Scientist: What is the target, and where does the binder sit?

Colleague: It is a Geodermatophilaceae protein of the polyketide cyclase / dehydrase and lipid transport family. The site is an exposed strand edge and the helical surface beside it. An 89-residue minibinder pairs its first strand with that edge and lays its second and third against the helical surface. All structures and binding outcomes here are computed predictions, not measurements.

Scientist: Here is the target sequence: MSVEAAAAVLLDWSRDPEWRTQVRRMDVEPAGRARVGQRIVEHLRFAGSTFVTPTRIEQASATAASYAGGSATVRVAGSREVSDAPEGARVTTVLDVELTGILRPLTRLLAPSYRRLQEADLDRLAALLAAGVDARP

And the starting binder, our first baseline: MDDVLRIEQVIDVYDDGETIPSFYAEFPGTLIVTLRAPGLVAVLVVTAPDPDSEEDRRRAREEFERRREEFERRFLEEYRRRREERRRR

Predicted structure:
Amino acid sequence: MSVEAAAAVLLDWSRDPEWRTQVRRMDVEPAGRARVGQRIVEHLRFAGSTFVTPTRIEQASATAASYAGGSATVRVAGSREVSDAPEGARVTTVLDVELTGILRPLTRLLAPSYRRLQEADLDRLAALLAAGVDARP
Amino acid sequence: MDDVLRIEQVIDVYDDGETIPSFYAEFPGTLIVTLRAPGLVAVLVVTAPDPDSEEDRRRAREEFERRREEFERRFLEEYRRRREERRRR
Repeated sequence: MSVEAAAAVLLDWSRDPEWRTQVRRMDVEPAGRARVGQRIVEHLRFAGSTFVTPTRIEQASATAASYAGGSATVRVAGSREVSDAPEGARVTTVLDVELTGILRPLTRLLAPSYRRLQEADLDRLAALLAAGVDARP
Repeated sequence: MDDVLRIEQVIDVYDDGETIPSFYAEFPGTLIVTLRAPGLVAVLVVTAPDPDSEEDRRRAREEFERRREEFERRFLEEYRRRREERRRR
């Protein structure tokens, strides 16, 4: 798989629902791939609730982007990157999540479930990227 | 506050379409990494005896970091061995 093909998936946050099944909606403005200042509002169904989390892209290039933001009850920051590797490509993501406000005491209770959700999404992303290799001539 | 969930994800995507997702998570008192490949799953977990003790959490992180490199190397060696076996059939 090429770095460009992987970046087309990974750096377009509007595509997150294709592999993150609990993300019901991703509003991105302006539309398209990540660019500095792009605003993103994630609508995540988790733990019986819908979390609406605004973030903003802080750094962006052809192969990487970082973001940060939050709501009254959550703070998030993270990054996504695609790079070349000797036998293919490597995707790397980082995410820091902190519950704040009235949800702050629930962090230890909810972290294992959120971890499992994210781990399952990673498997789906891997499958999506693998399918992209087969679709290329 | 120390109650941040940190998640790091790596996917190696090979030119033949095989993937190796690696999922790391850290939250108070627990560090875990899971590696997955066709036919092979491995997990490394280190927990602090007292998740409210910063000293116990620091020790757990140090132990995890010491063990992670060898753990991942052993996983990749076994994966490459199995991948070569599949390709010879």

Each variant mutates the best binder so far. Would R6H with E8R make a stronger or a weaker candidate?

Colleague: Neither; predicted binding seems equivalent, so the baseline stays. On the first strand, H6 replaces a salt bridge to target D96 with a hydrogen bond. E8 rests against target V94, whereas R8 only grazes it and T93.

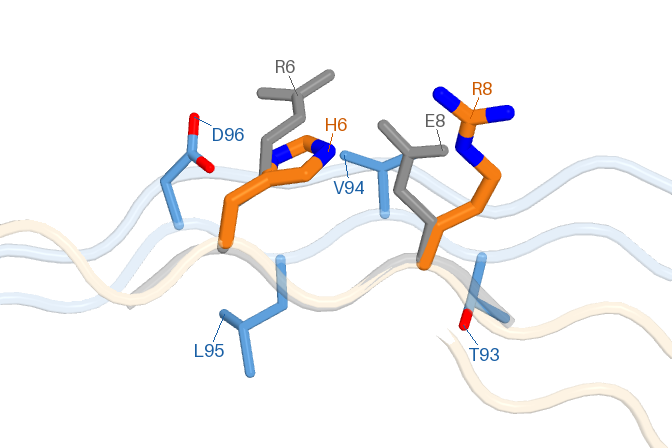
R6H and E8R beside target T93, V94 and D96, with old side chains gray, new ones orange and target residues blue. The close-ups each come from a single predicted structure, whose polar contacts are dashed; the description keeps to bonds found in a majority of the models.

Scientist: Would L5R, I11Y and D12W be a step backward?

Colleague: Yes, predicted binding worsens greatly. In the baseline, L5 lies against target A111 and Y114, I11 nestles among target L122, L125 and A126, and D12 pairs with target R90. The variant cannot be placed reliably, so I can only infer that charge and bulk suit these first-strand positions poorly.

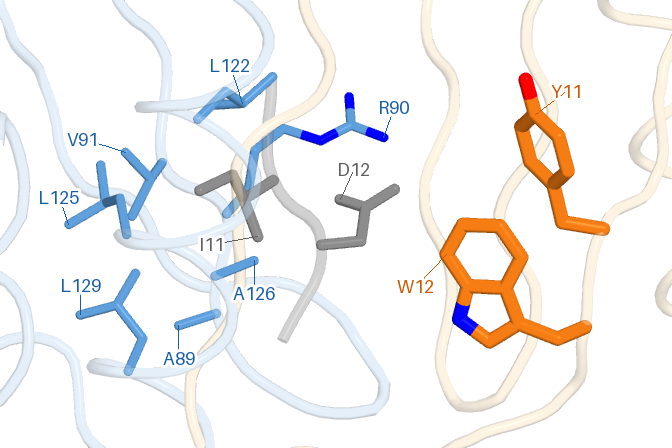
I11Y and D12W laid onto the baseline's pose, near target R90, L122, L125 and A126.

Scientist: Do I11F, D12N and D15N cost us anything?

Colleague: Yes, much of the predicted binding is lost, and the placement is again uncertain. N12 lacks the charge that pairs with target R90, and F11 may crowd isoleucine's niche. Whether N15 keeps the loop's backbone hydrogen bond to target E87 is unknown.

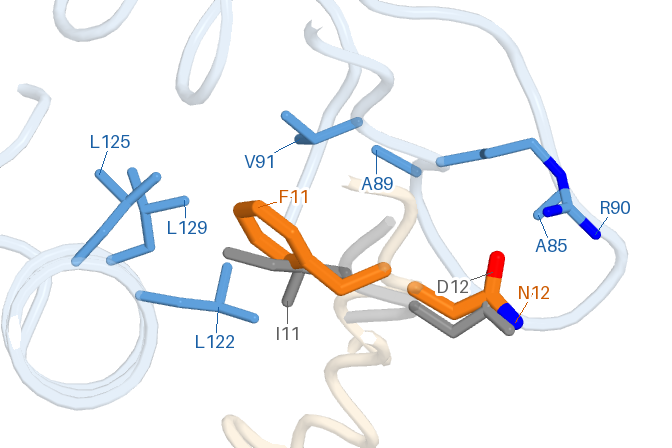
I11F and D12N near target R90, V91, L122 and L125.

Scientist: What do D12V and D15P do to affinity?

Colleague: They reduce it, in the prediction. V12 touches target E87 instead of pairing with R90. Proline has no amide hydrogen to donate, which may explain the lost backbone bond to target E87. Binder R83 also loses its salt bridge to that glutamate.

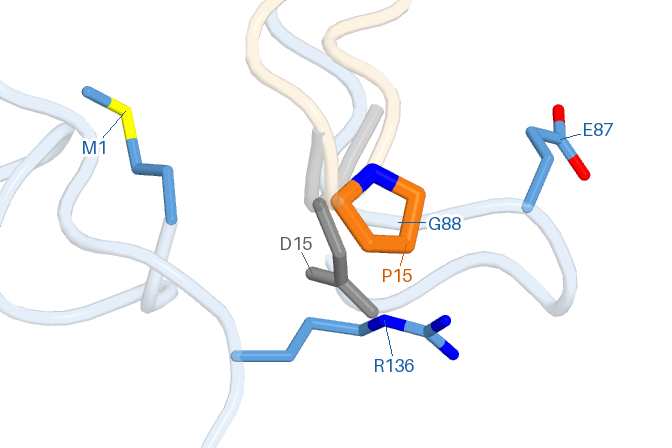
D15P beside target M1, E87 and G88.

Scientist: Would you keep or drop the D3N, D12Y and F23L variant?

Colleague: Drop it; modelled binding suffers. N3 and Y12 give up salt bridges to target R108 and R90. On the second strand, L23 still meets target R115, Q118 and E119 but no longer reaches L122. Binder T34 and R36 also lose their bonds to target E119, so no single cause stands out.

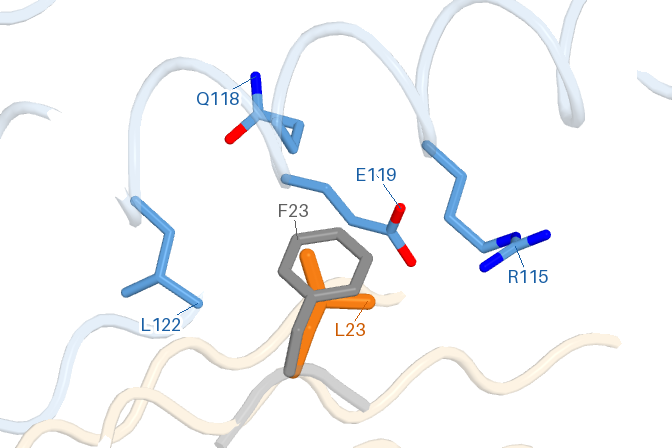
F23L against target R115, Q118, E119 and L122.

Scientist: Would D3N with E8R be a stronger or a weaker candidate?

Colleague: Weaker, the prediction suggests. The loop residue N3 again lacks the salt bridge to target R108, and R8 only skims the target strand. Since E8R also appears in a neutral variant, the lost charge pair is the likelier cause.

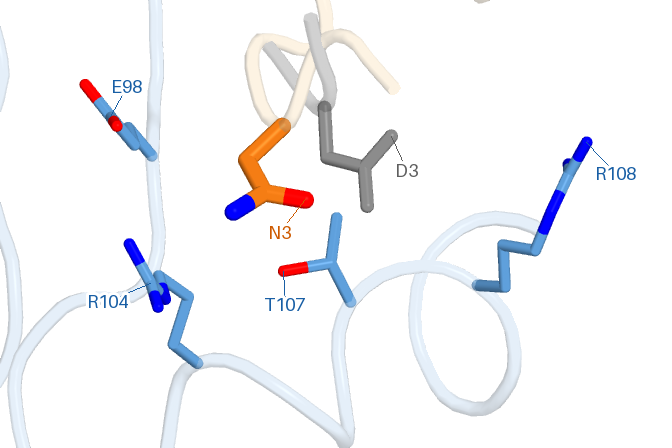
D3N near target E98, R104, T107 and R108.

Scientist: Would D16V and T19Y set this binder back?

Colleague: Yes, predicted binding worsens sharply, with no dependable arrangement of the complex. Binder D16, in a loop, has no steady partner, while T19 on the second strand fits against target A126 and A130. Tyrosine may be too large there.

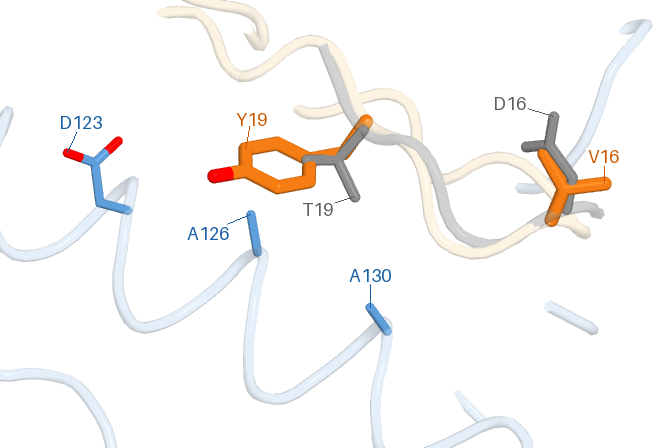
T19Y and D16V with target D123, A126 and A130.

Scientist: Do R6H and I32L cost us any binding?

Colleague: No, they gain predicted binding, and this variant becomes the baseline. H6 again trades the salt bridge to target D96 for a hydrogen bond. On the third strand, L32 leans on target R115 as isoleucine does. Binder L5 and E8 each lose some packing, so the contacts don't explain the gain.

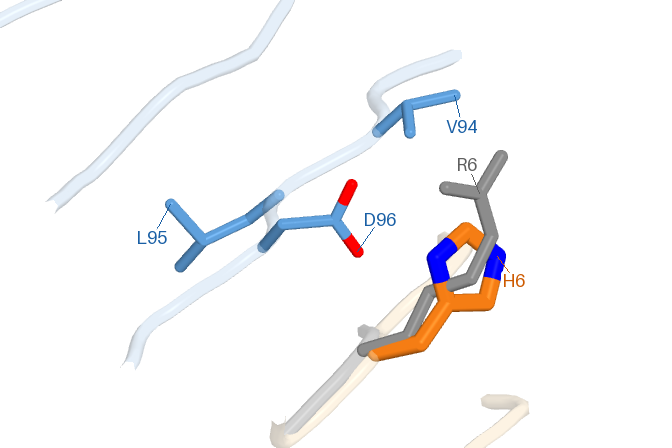
R6H beside target V94, L95 and D96.

Scientist: What do V4L, Q9G and F23W do to affinity?

Colleague: They greatly reduce predicted affinity. L4 stays on target D96 but shifts from E98 to V97. G9 keeps the backbone pairing with target T93, yet has no side chain to reach L122, and glycine may loosen the strand. The larger W23 leaves target R115 and Q118 and moves toward D123.

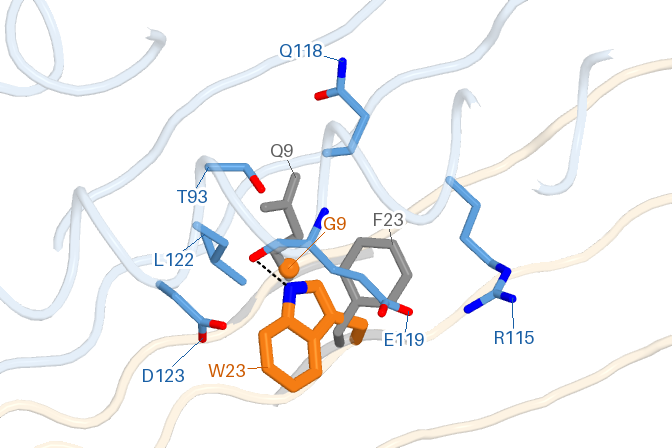
F23W and Q9G with target T93, R115, Q118, L122 and D123.

Scientist: Would you keep M1G with V13D?

Colleague: Drop it; expected binding suffers badly. The binder's first residue hardly engages either way. D13 keeps its backbone pairing with target A89 but loses valine's contact with L129, and the second strand loses some packing. A carboxylate probably fits this nonpolar patch poorly.

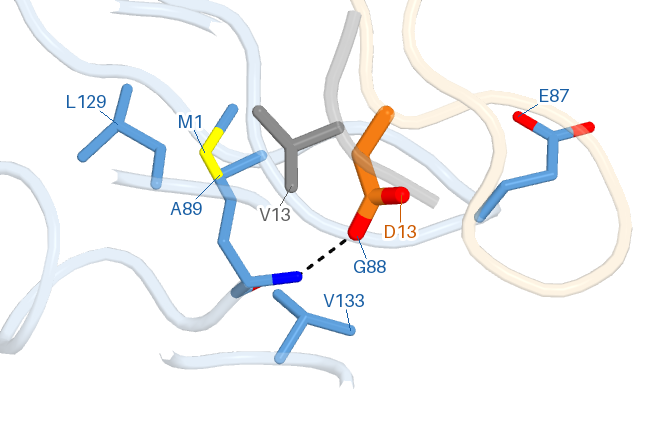
V13D among target M1, G88, A89 and L129.

Scientist: Is the H6R and T19V variant a stronger or a weaker candidate?

Colleague: Much weaker, by the prediction. R6 restores the salt bridge to target D96, and V19 covers target A126 and A130 as threonine does. Binder I7 loses its packing against target L95, but such modest shifts don't account for so large a drop.

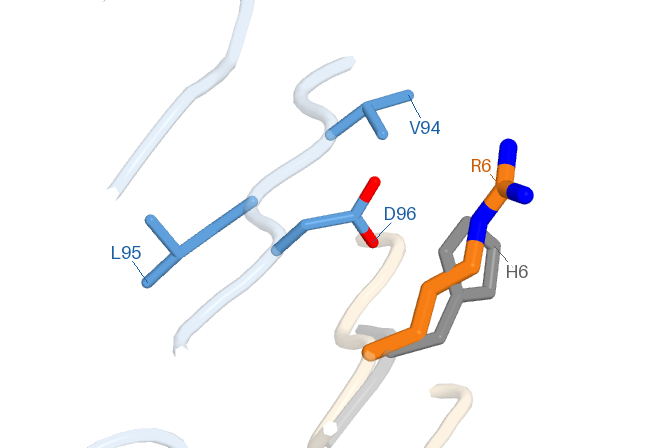
H6R beside target V94, L95 and D96.

Scientist: Would Y14I, L32Q and R83N be a step backward?

Colleague: Yes, computed binding worsens. Binder position 14 only brushes target E87 with either side chain. The polar Q32 loosens contact with target R115, and N83, on the binder's helix, loses the salt bridge to target E87. Either loss could contribute.

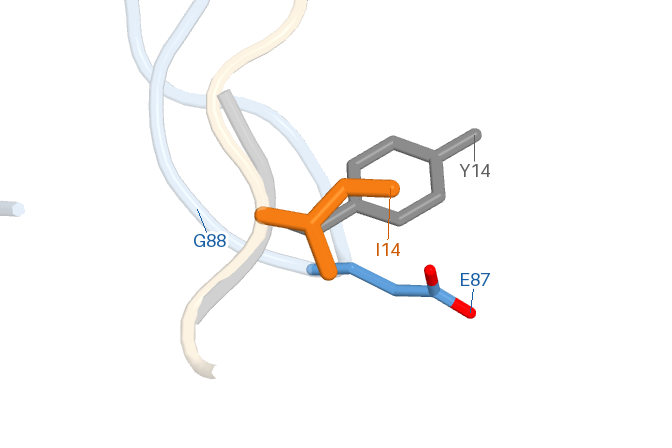
Y14I near target E87 and G88.

Scientist: Do D2E, V4A and D15Y cost us anything?

Colleague: Yes, a great deal of predicted binding. E2 no longer sits near the like charge of target E98, and Y15 keeps the backbone bond to target E87 while adding packing. However, the small A4 gives up valine's hold on target D96 and E98, and binder D52 loses its salt bridge to target R108. Those losses may outweigh the gains.

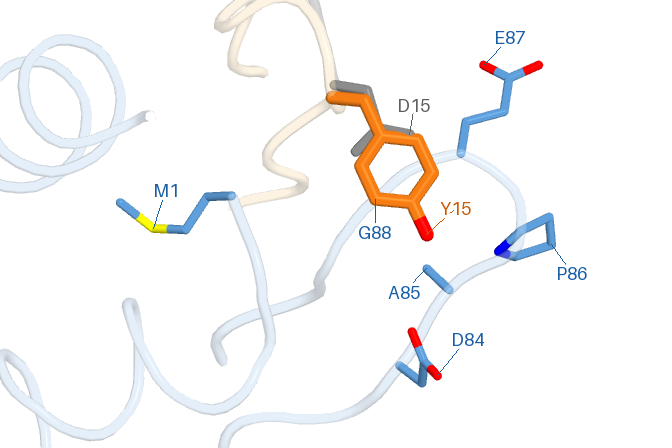
D15Y beside target P86, E87 and G88.

Scientist: What happens to affinity with T34V and R36H?

Colleague: It is predicted to fall steeply. On the third strand, V34 lacks the hydroxyl that bonds to target E119. The shorter, mostly neutral H36 loses arginine's salt bridges to target E119 and D123. This acidic face seems to favor complementary polar partners.

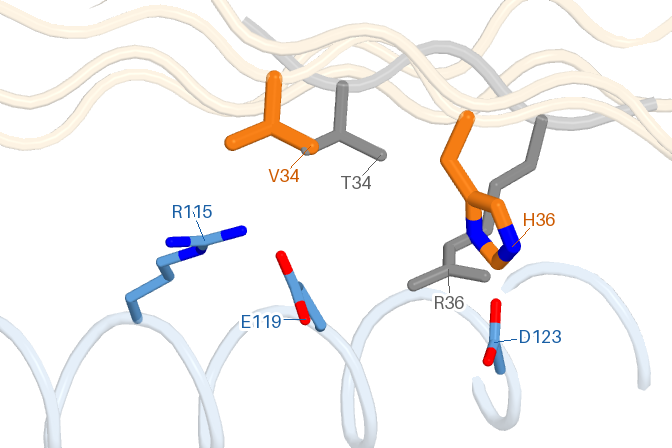
R36H and T34V facing target R115, E119 and D123.

Scientist: Would you keep or drop Q9M with D15P?

Colleague: Drop it; modelled binding suffers heavily. M9 retains the strand pairing and contact with target L122, but cannot make glutamine's side-chain hydrogen bond to target T93. P15 again loses the backbone bond to target E87. Added contacts elsewhere apparently don't compensate.

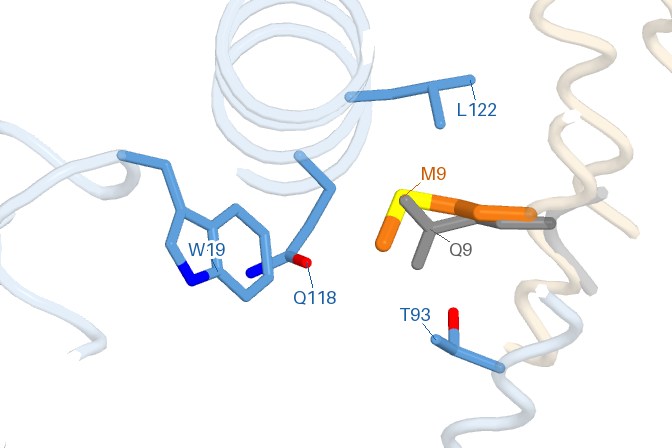
Q9M among target W19, T93, Q118 and L122.

Scientist: Would V4T with H6R be stronger or weaker?

Colleague: Far weaker, it seems from the prediction. T4 keeps contact with target D96 but not E98, and R6 regains its salt bridge. Binder I7, T34 and D52 lose interactions with target L95, E119 and R108. Both variants restoring R6 fare badly, hinting that histidine suits this baseline, though neither isolates it.

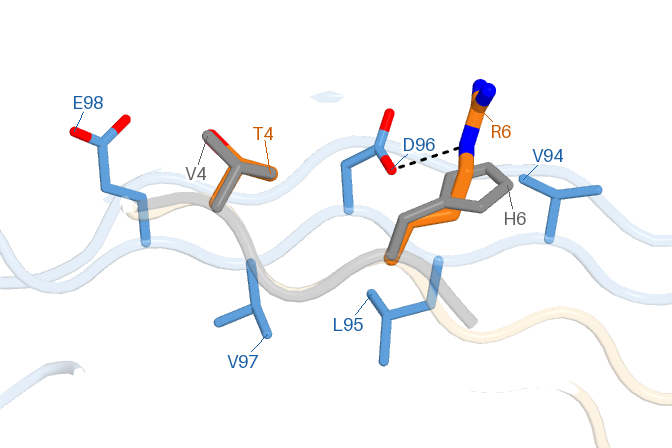
V4T and H6R along target V94 through E98.

Scientist: Would D12Y, A25S and T34E be a step backward?

Colleague: Yes, a large one for predicted binding. Y12 lies against target R90 without a salt bridge, and S25 loses steady contact with target R115. E34 replaces a hydrogen bond to target E119 with a nearby negative charge, probably repelling it.

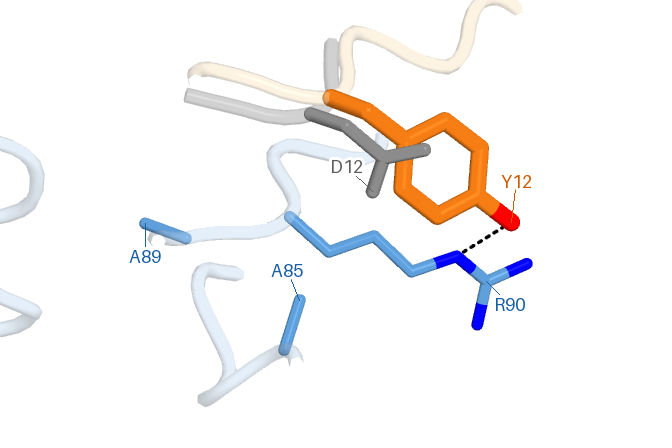
D12Y near target A85, A89 and R90.

Scientist: Is there any cost to V4R, D12E and S22G?

Colleague: No cost; predicted binding holds about level, and the baseline stays. R4 loses contact with target E98 but forms a salt bridge to D96. E12 preserves the pairing with target R90, suggesting charge matters more than length there. Binder position 22 only grazes target L122 either way.

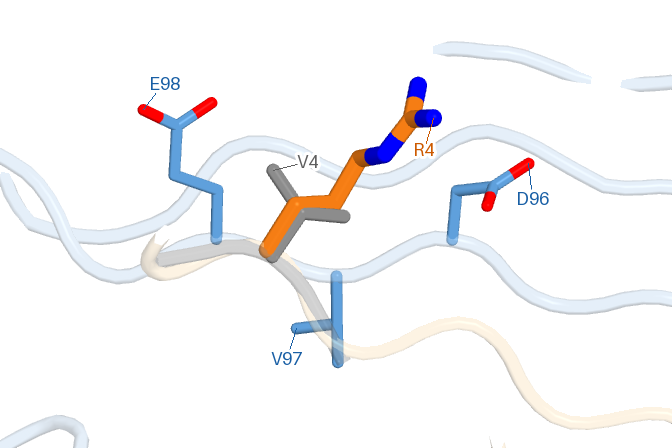
V4R beside target D96, V97 and E98.

Scientist: What do E8R, A25S and P28D do to affinity?

Colleague: They raise predicted affinity, and all are carried forward. R8 remains peripheral, and S25 here keeps alanine's contact with target R115. Where the loop's P28 scarcely reaches target R108, D28 forms a salt bridge. That plausibly helps, though it isn't isolated. Meanwhile, binder D3 loses its own bridge to that arginine, and binder L32 comes off target R115.

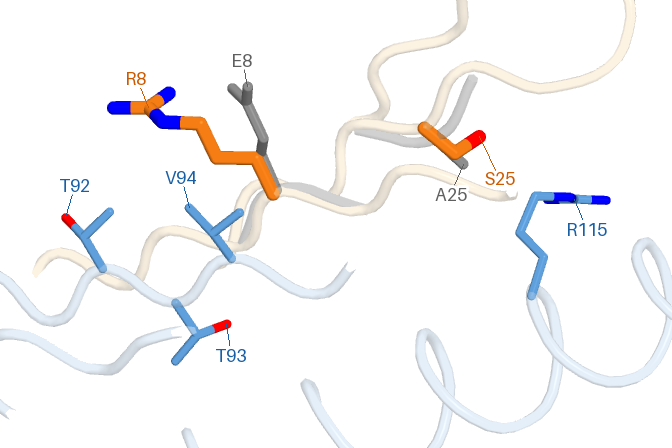
E8R and A25S with target T92, T93, V94 and R115.

Scientist: Which design is best overall?

Colleague: That variant, carrying R6H, E8R, A25S, P28D and I32L. It is predicted to bind better than the start, with a confidently modelled interface. Its sequence is: MDDVLHIRQVIDVYDDGETIPSFYSEFDGTLLVTLRAPGLVAVLVVTAPDPDSEEDRRRAREEFERRREEFERRFLEEYRRRREERRRR

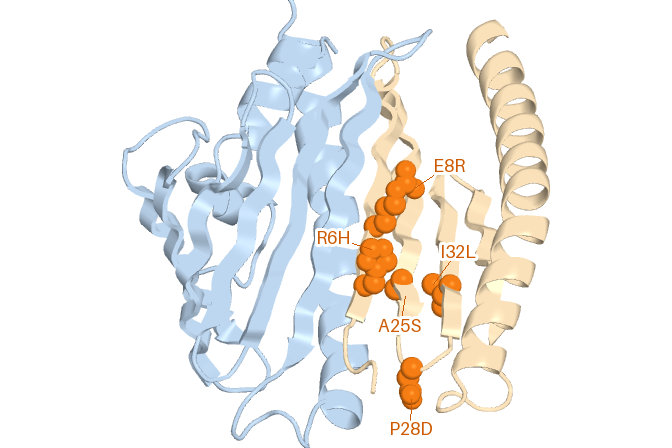
The final complex, with the target pale blue, the binder pale orange and side chains that differ from the start as orange spheres.

Scientist: So what does this target want from a binder?

Colleague: The mutations come in groups, so single-position preferences are inferences. The predictions favor a strand pairing with the target's edge through binder L5, I7, Q9, I11 and V13, extended by the backbone of D15. They favor aliphatic side chains at 11 and 13, hydrogen-bonding glutamine at 9 and probably histidine at 6, with compact T19 and aromatic F23 against the target helix.

Around that core, they favor an acid at binder position 12 for target R90, acidic loop residues near target R108, and binder R36 facing target E119 and D123, with threonine retained at 34. They disfavor variants with aromatics at 11 or 19, an uncharged residue at 12, aspartate at 13, proline at 15 or glutamate at 34.